Engineer: The starting design is a nanobody against a cullin neddylation domain-containing protein from Kingdonia uniflora.

Target: MDFFEFNSKFTHTRTELKTPLLLTEEERWDKKTRIFEFINQNKTSEIDAMIIKVMKNHKVLAHQQLAKCVIELSKTFQPDEETIKKRIESLIEHRYMRRDELNDRKYWYVP

Nanobody: EVQLVESGGGVVQPGGSLRLSCVASRIISRIGIMAWYRQTPGNQRDWLATILSDGDAFYADSVKGRFTVSRDNAKNTVYLQMNSLRPEDTALYYCRDPINDYWGQGTLVTVSS

Here is the predicted structure of the unmutated complex.
Amino acid sequence: MDFFEFNSKFTHTRTELKTPLLLTEEERWDKKTRIFEFINQNKTSEIDAMIIKVMKNHKVLAHQQLAKCVIELSKTFQPDEETIKKRIESLIEHRYMRRDELNDRKYWYVP
Amino acid sequence: EVQLVESGGGVVQPGGSLRLSCVASRIISRIGIMAWYRQTPGNQRDWLATILSDGDAFYADSVKGRFTVSRDNAKNTVYLQMNSLRPEDTALYYCRDPINDYWGQGTLVTVSS
């Protein structure tokens, strides 16, 4: 019998016996949730950037004109109209754009 | 190399007309949304008109009613018909492909007596 089993010293020298790949089910669910949130935030950021680009270039646009431009600029996915509407509302709330005083379906770029 | 080529610029009297063309390279297999801009010396480029792939178009207030943008998808070409030209329309005119971020080299329009 070769007696190298007393390599417990190797085990003890490694002060962090970490098996970070062994996740609990709660940890796996949390990680999936964070990845999903990251992907959704990236899509939101892309839509916001396209809206700002279009509004900066045109200064003033009606809703349908803006939405059509954003859809045609999207190379990788086709945002639906409800998603574009939500992003427009968010950009208005954060003062990147404003509604026209007479026509609430017309927007102005805010520098 | 060169993906957009404008043409049709020249010298014209006030009240006159010009038609500009913008031809996209065959490497751009089908043009989508396209736009026209102009630039005077010392100023930034001003947006004039946008035309969507379905032919729907919209214009800056400064040119509305005088300029008309159109497209011929079979020729990968957009046009800018400029009527009732004024001295303040003197500028270098560019077409743009905003999807691919291409600009043409520009075509000069001079409106003078």

With residues numbered sequentially along each chain, how does it sit?

Analyst: It lies against a mostly helical patch. In CDR2, Phe58 rests on target His58, Leu61, Gln65 and Cys69, while Asp54 and Asp56 form salt bridges with target Lys68. Binder Ile33, Leu52 and Ser53 gather around target Glu72, and CDR3 reaches target Lys53, Leu73 and Lys75. All structures here are predicted, and all outcomes are computed from their interfaces rather than measured.

Engineer: What do the binder substitutions Gly32→Ser and Ile99→Phe do?

Analyst: They score below the parent sequence, which is the best design so far and changes only when a trial beats it. Gly32 grazes target Glu72, and Ile99 lies against target Leu73 and Lys75. The variant has no reliable pose, so its contacts cannot explain the drop.

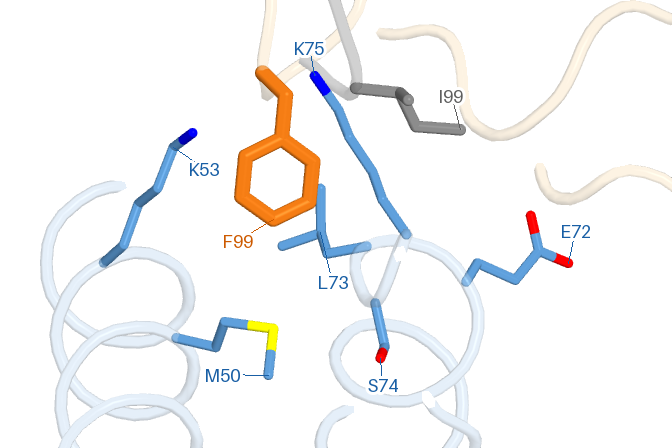
Ile99→Phe overlaid on the parent's pose near target Leu73 and Lys75, with the old side chain gray, the new one orange and target residues blue. In every panel, a dashed line is a polar contact in that particular model; the description keeps to bonds found in a majority of the models.

Engineer: How about Asp56→Ser with Phe58→Asn?

Analyst: That pair comes out far behind in the prediction, with no dependable placement. It removes a charged partner for target Lys68 and the ring that covers target Leu61 and Cys69. Small polar groups probably cannot replace that much surface.

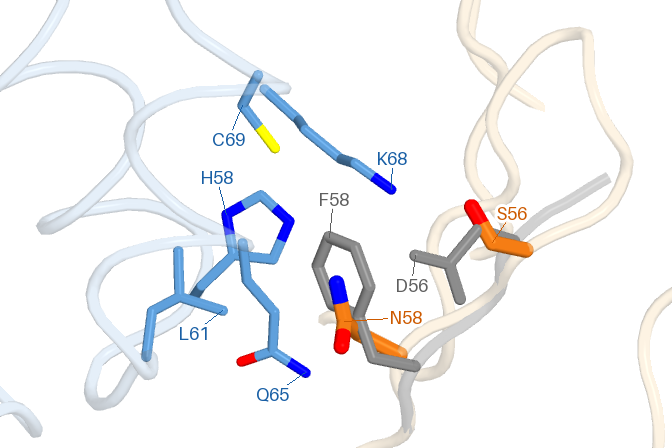
Phe58→Asn and Asp56→Ser overlaid on the parent's pose, near target His58, Leu61, Lys68 and Cys69.

Engineer: And Ser53→Asn with Phe58→Tyr?

Analyst: These are expected to hurt badly. Binder Ser53 hydrogen-bonds to target Glu72 through both backbone and side chain, an arrangement the longer Asn may not reproduce. Tyr adds a hydroxyl to a closely packed ring. With the pose uncertain, either could be responsible.

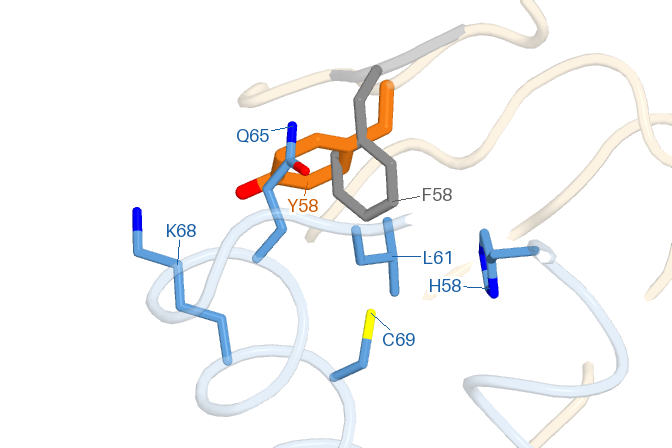
Phe58→Tyr overlaid on the parent's pose, beside target His58, Leu61, Gln65 and Cys69.

Engineer: What happens with Ile33→Leu and Phe58→Leu?

Analyst: The variant scores far below the parent sequence and finds no convincing pose. Ile33 normally sits against target Cys69 and Glu72. Both positions stay hydrophobic, which suggests that shape matters at one or both.

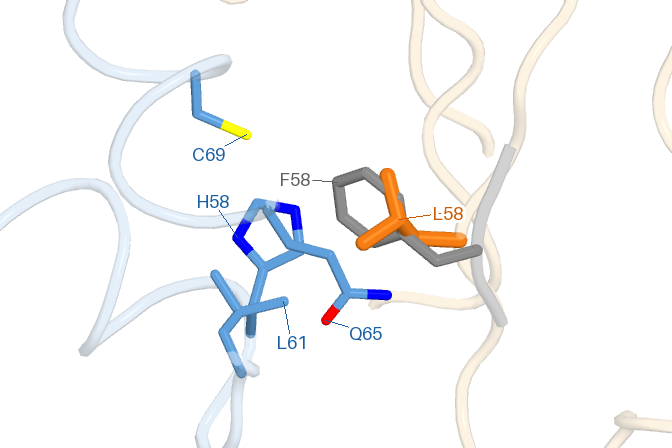
Phe58→Leu overlaid on the parent's pose, facing target His58, Leu61, Gln65 and Cys69.

Engineer: What about Arg96→Asp and Ile99→Tyr in CDR3?

Analyst: The prediction is essentially level, so the parent sequence stays. Arg96 is close to the like charge of target Lys53, and Asp removes that pairing without finding a steady partner. Tyr99 still touches target Leu73 but loses the packing and backbone hydrogen bond to Lys75. A gain and a loss may be cancelling.

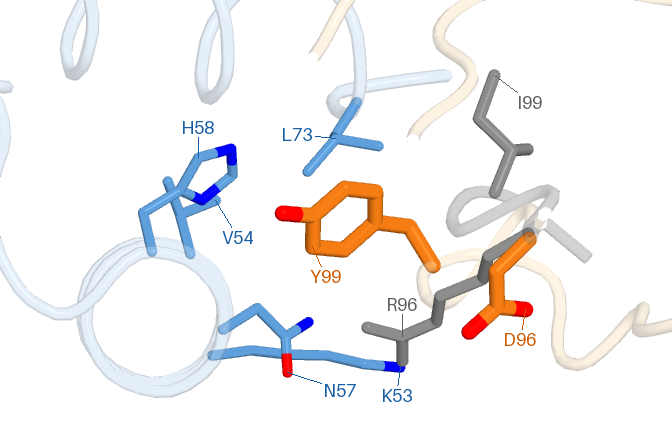
Ile99→Tyr and Arg96→Asp, with the old binder overlaid on the new pose, near target Lys53, Asn57 and Leu73.

Engineer: How do Leu52→Met and Asp54→Glu fare?

Analyst: They are predicted to destabilize the complex. Met52 keeps Leu's contacts with target Lys68 and Glu72 and adds Cys69. Glu54, however, loses the salt bridge to Lys68 and sits near the negative Glu72. That plausibly outweighs a new hydrogen bond from binder Tyr37 to the target Asn57 backbone and the easing of the repulsion at binder Arg96.

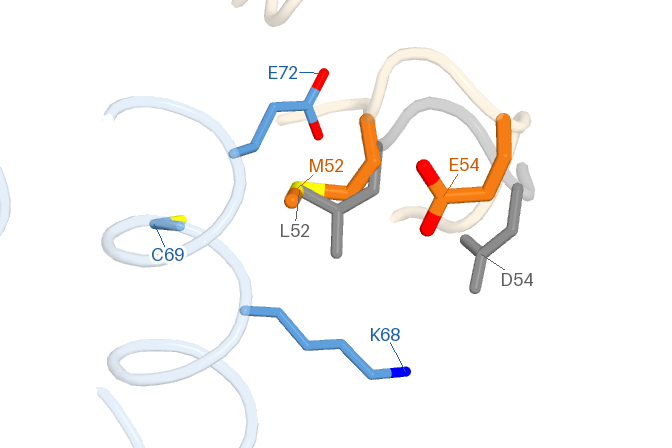
Leu52→Met and Asp54→Glu beside target Lys68, Cys69 and Glu72.

Engineer: What comes of Phe58→Tyr with Asn100→Gln?

Analyst: It falls far behind in the prediction, without a trustworthy pose. Binder Asn100 only brushes target Lys75, so suspicion falls on Tyr58, now present in two poor variants. Its hydroxyl may not suit the surface around target Leu61 and Cys69.

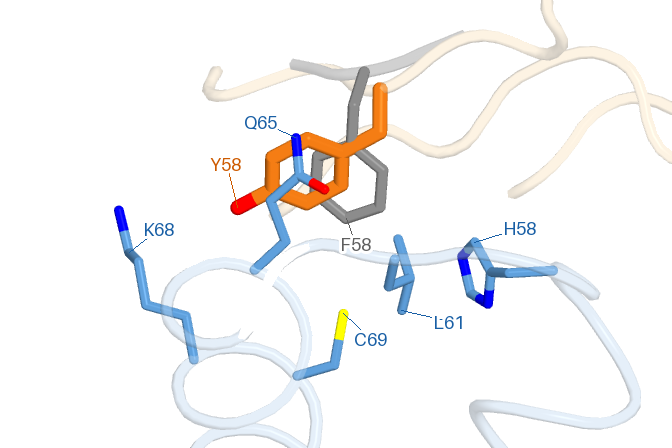
Phe58→Tyr among target His58, Leu61, Gln65, Lys68 and Cys69.

Engineer: And Thr50→Ser with Phe58→Leu?

Analyst: A large destabilization is predicted, and the binder's placement is again uncertain. Thr50 hydrogen-bonds to target His58, and Ser retains a hydroxyl that could do likewise. Losing the broad, flat Phe ring seems the likelier cause, though it is never changed alone.

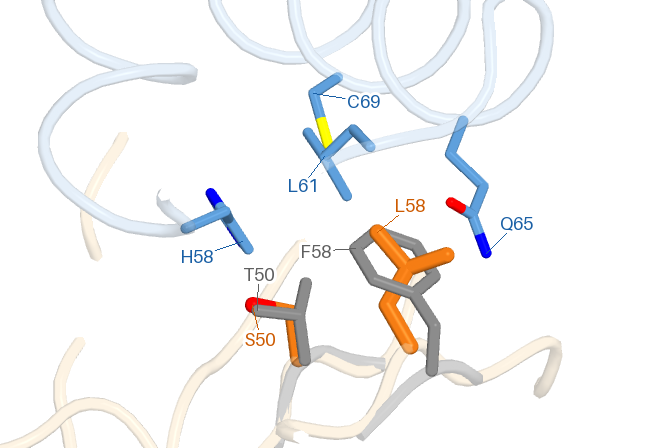
Phe58→Leu and Thr50→Ser overlaid on the parent's pose, near target His58, Leu61 and Cys69.

Engineer: What do Leu52→Lys and Pro98→Leu give?

Analyst: They score far below the parent sequence, with no reliable pose. Leu52 rests against target Lys68 and Glu72, so Lys would bring a positive charge beside Lys68. Pro98 touches target Leu73 and bonds through its backbone to target Lys53, and replacing it could loosen the loop. This trial cannot separate the two.

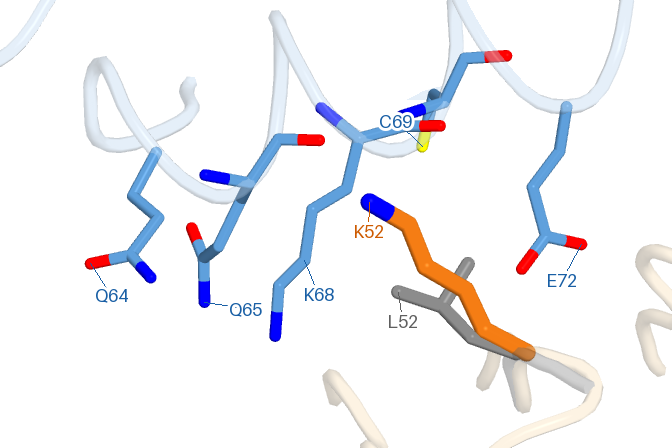
Leu52→Lys overlaid on the parent's pose, near target Lys68, Cys69 and Glu72.

Engineer: How about Ile33→Asn with Ile99→Tyr?

Analyst: The pair is expected to hurt greatly, and no clear pose emerges. Tyr99 appears in the level trial earlier, which points toward Asn33. A polar amide is probably a poor substitute for Ile against target Cys69 and Glu72.

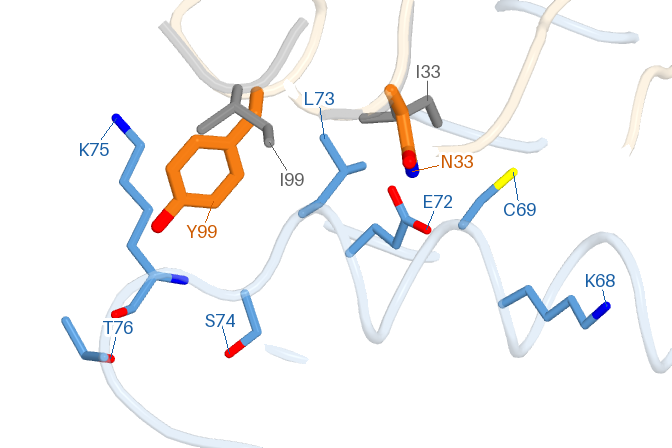
Ile99→Tyr and Ile33→Asn overlaid on the parent's pose, near target Cys69, Glu72, Leu73 and Lys75.

Engineer: And Ser53→Asp with Ile99→Val?

Analyst: This variant comes out far behind in the prediction and cannot be placed with confidence. Asp would set a negative charge where Ser hydrogen-bonds to target Glu72, and Val offers less surface to target Leu73 and Lys75. Both could contribute.

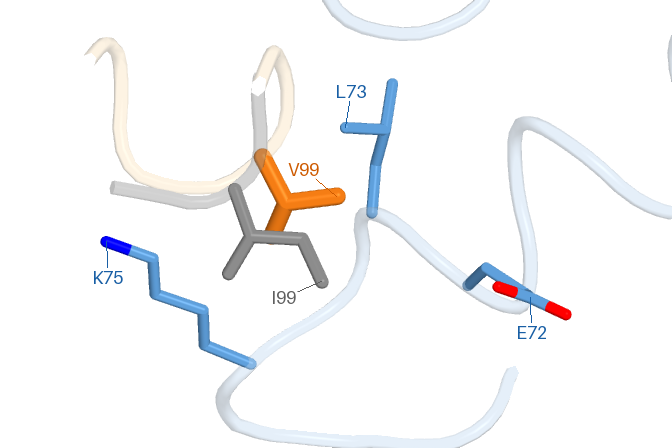
Ile99→Val overlaid on the parent's pose, beside target Glu72, Leu73 and Lys75.

Engineer: What happens with Asp56→Tyr and Ile99→Arg?

Analyst: They score far above the parent sequence, and the variant takes its place. Tyr56 trades a salt bridge for packing against target Lys68, whose long carbon chain suits a ring. Arg99 still lies along target Leu73 and Lys75, and it hydrogen-bonds to the target Glu72 backbone. Its long stem and polar tip may serve both roles, but neither substitution can take the credit alone.

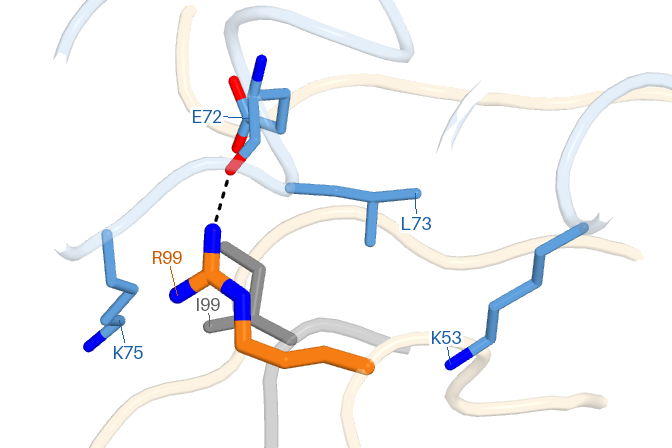
Ile99→Arg near target Lys53, Glu72, Leu73 and Lys75.

Engineer: From there, what do Met34→Ile and Pro98→Leu do?

Analyst: They are predicted to stabilize the complex, and both are carried forward. Binder position 34 has no steady target contact either way. Leu98 keeps the backbone bond to target Lys53 and adds packing on Asn57. Binder Tyr37 gains a hydrogen bond to Asn57 too, although Arg99 stops leaning on target Lys75. In hindsight, Lys52 looks the likelier problem in the earlier Leu98 trial, though the background differs.

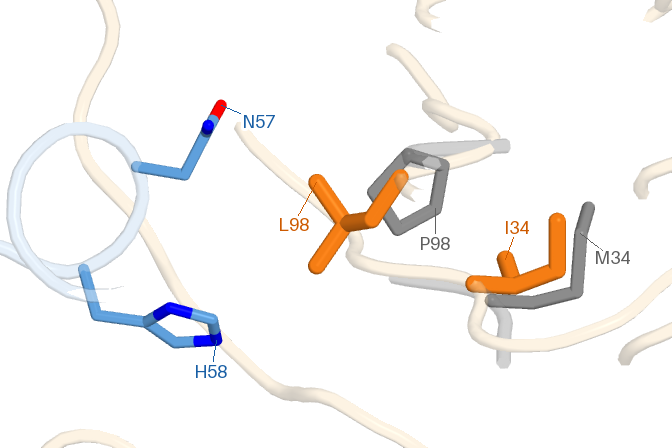
Pro98→Leu and Met34→Ile, shown with target Asn57 and His58.

Engineer: How do Ser53→Lys and Tyr56→Leu fare?

Analyst: They are expected to hurt a great deal. The binder's new Lys keeps the backbone bond to target Glu72 but loses the side-chain hydrogen bond, and no salt bridge forms. Leu56 still touches target Lys68. Elsewhere, binder Asp54 ends up near the like charge of Glu72, Leu98 leaves target Asn57, and Arg99 loses its bond to the Glu72 backbone while regaining target Lys75. The disturbance seems to spread across the interface.

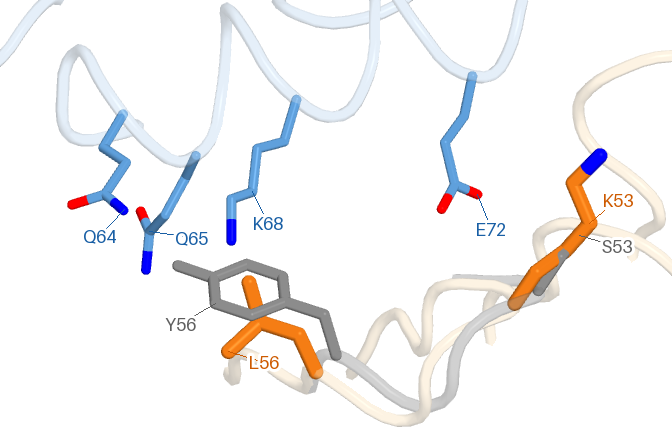
Ser53→Lys and Tyr56→Leu near target Gln65, Lys68 and Glu72.

Engineer: What about Arg96→Lys with Leu98→Ile?

Analyst: This pair comes out ahead in the prediction and becomes the parent sequence. By now Arg96 hydrogen-bonds to target Asn57, and Lys preserves that. Ile98 retains Leu's contacts and also packs against target Lys53. Binder Thr50 settles against target His58, and Arg99 returns to target Lys75 despite their like charges. Closer packing may explain the gain.

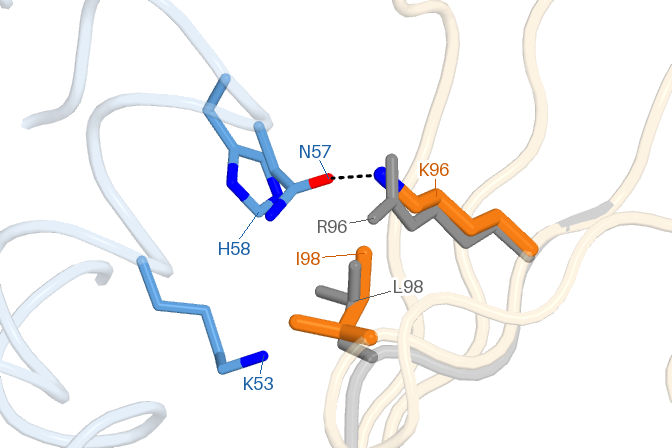
Leu98→Ile and Arg96→Lys beside target Lys53, Asn57 and His58.

Engineer: And Ser53→His with Ile98→Trp?

Analyst: They score far below the parent sequence. Binder His53 hardly reaches target Glu72, losing Ser's hydrogen bonds. Trp98 spreads over target Lys53, Val54, Asn57, His58 and Leu73 but gives up the backbone bond to Lys53. Binder Tyr37 also loses its bonds to Asn57, and Thr50 its packing on His58. The bulky rings may displace well-placed polar contacts.

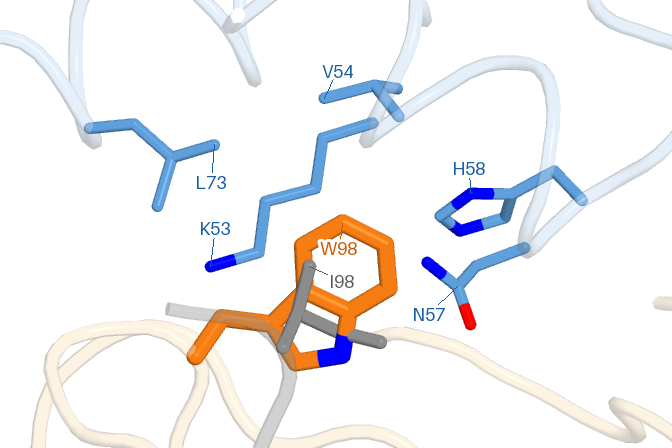
Ile98→Trp among target Lys53, Val54, Asn57, His58 and Leu73.

Engineer: Which design is best overall?

Analyst: The one carrying Met34→Ile, Asp56→Tyr, Arg96→Lys, Pro98→Ile and Ile99→Arg. It scores far above the start, with a confidently predicted interface.

Final design: EVQLVESGGGVVQPGGSLRLSCVASRIISRIGIIAWYRQTPGNQRDWLATILSDGYAFYADSVKGRFTVSRDNAKNTVYLQMNSLRPEDTALYYCKDIRNDYWGQGTLVTVSS

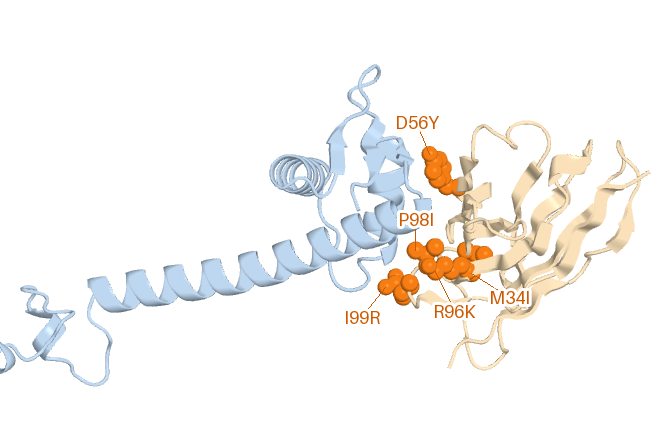
The whole final complex, with the target pale blue, the binder pale orange and side chains that differ from the start as orange spheres.

Engineer: So what does this target want from a binder?

Analyst: The predictions favor Phe at binder position 58, covering target His58, Leu61, Gln65 and Cys69, with Trp47 and Thr50 also meeting His58. Around target Glu72 they favor hydrophobic Ile33 and Leu52 and a small hydrogen-bonding Ser53. Target Lys68 suits a short acid at binder position 54 and an aromatic ring at 56.

In CDR3, they favor a medium-sized branched side chain at 98 and a long Arg at 99, lying on target Leu73 and bonding to the nearby backbone. Binder Asp101 pairs with target Lys53, while Lys96 and framework Tyr37 hydrogen-bond to target Asn57.

They argue against replacing binder Phe58 or Ile33, enlarging or charging Ser53, putting Lys at 52, lengthening Asp54 and placing Trp at 98. Because every trial pairs two substitutions, each of these preferences is an inference.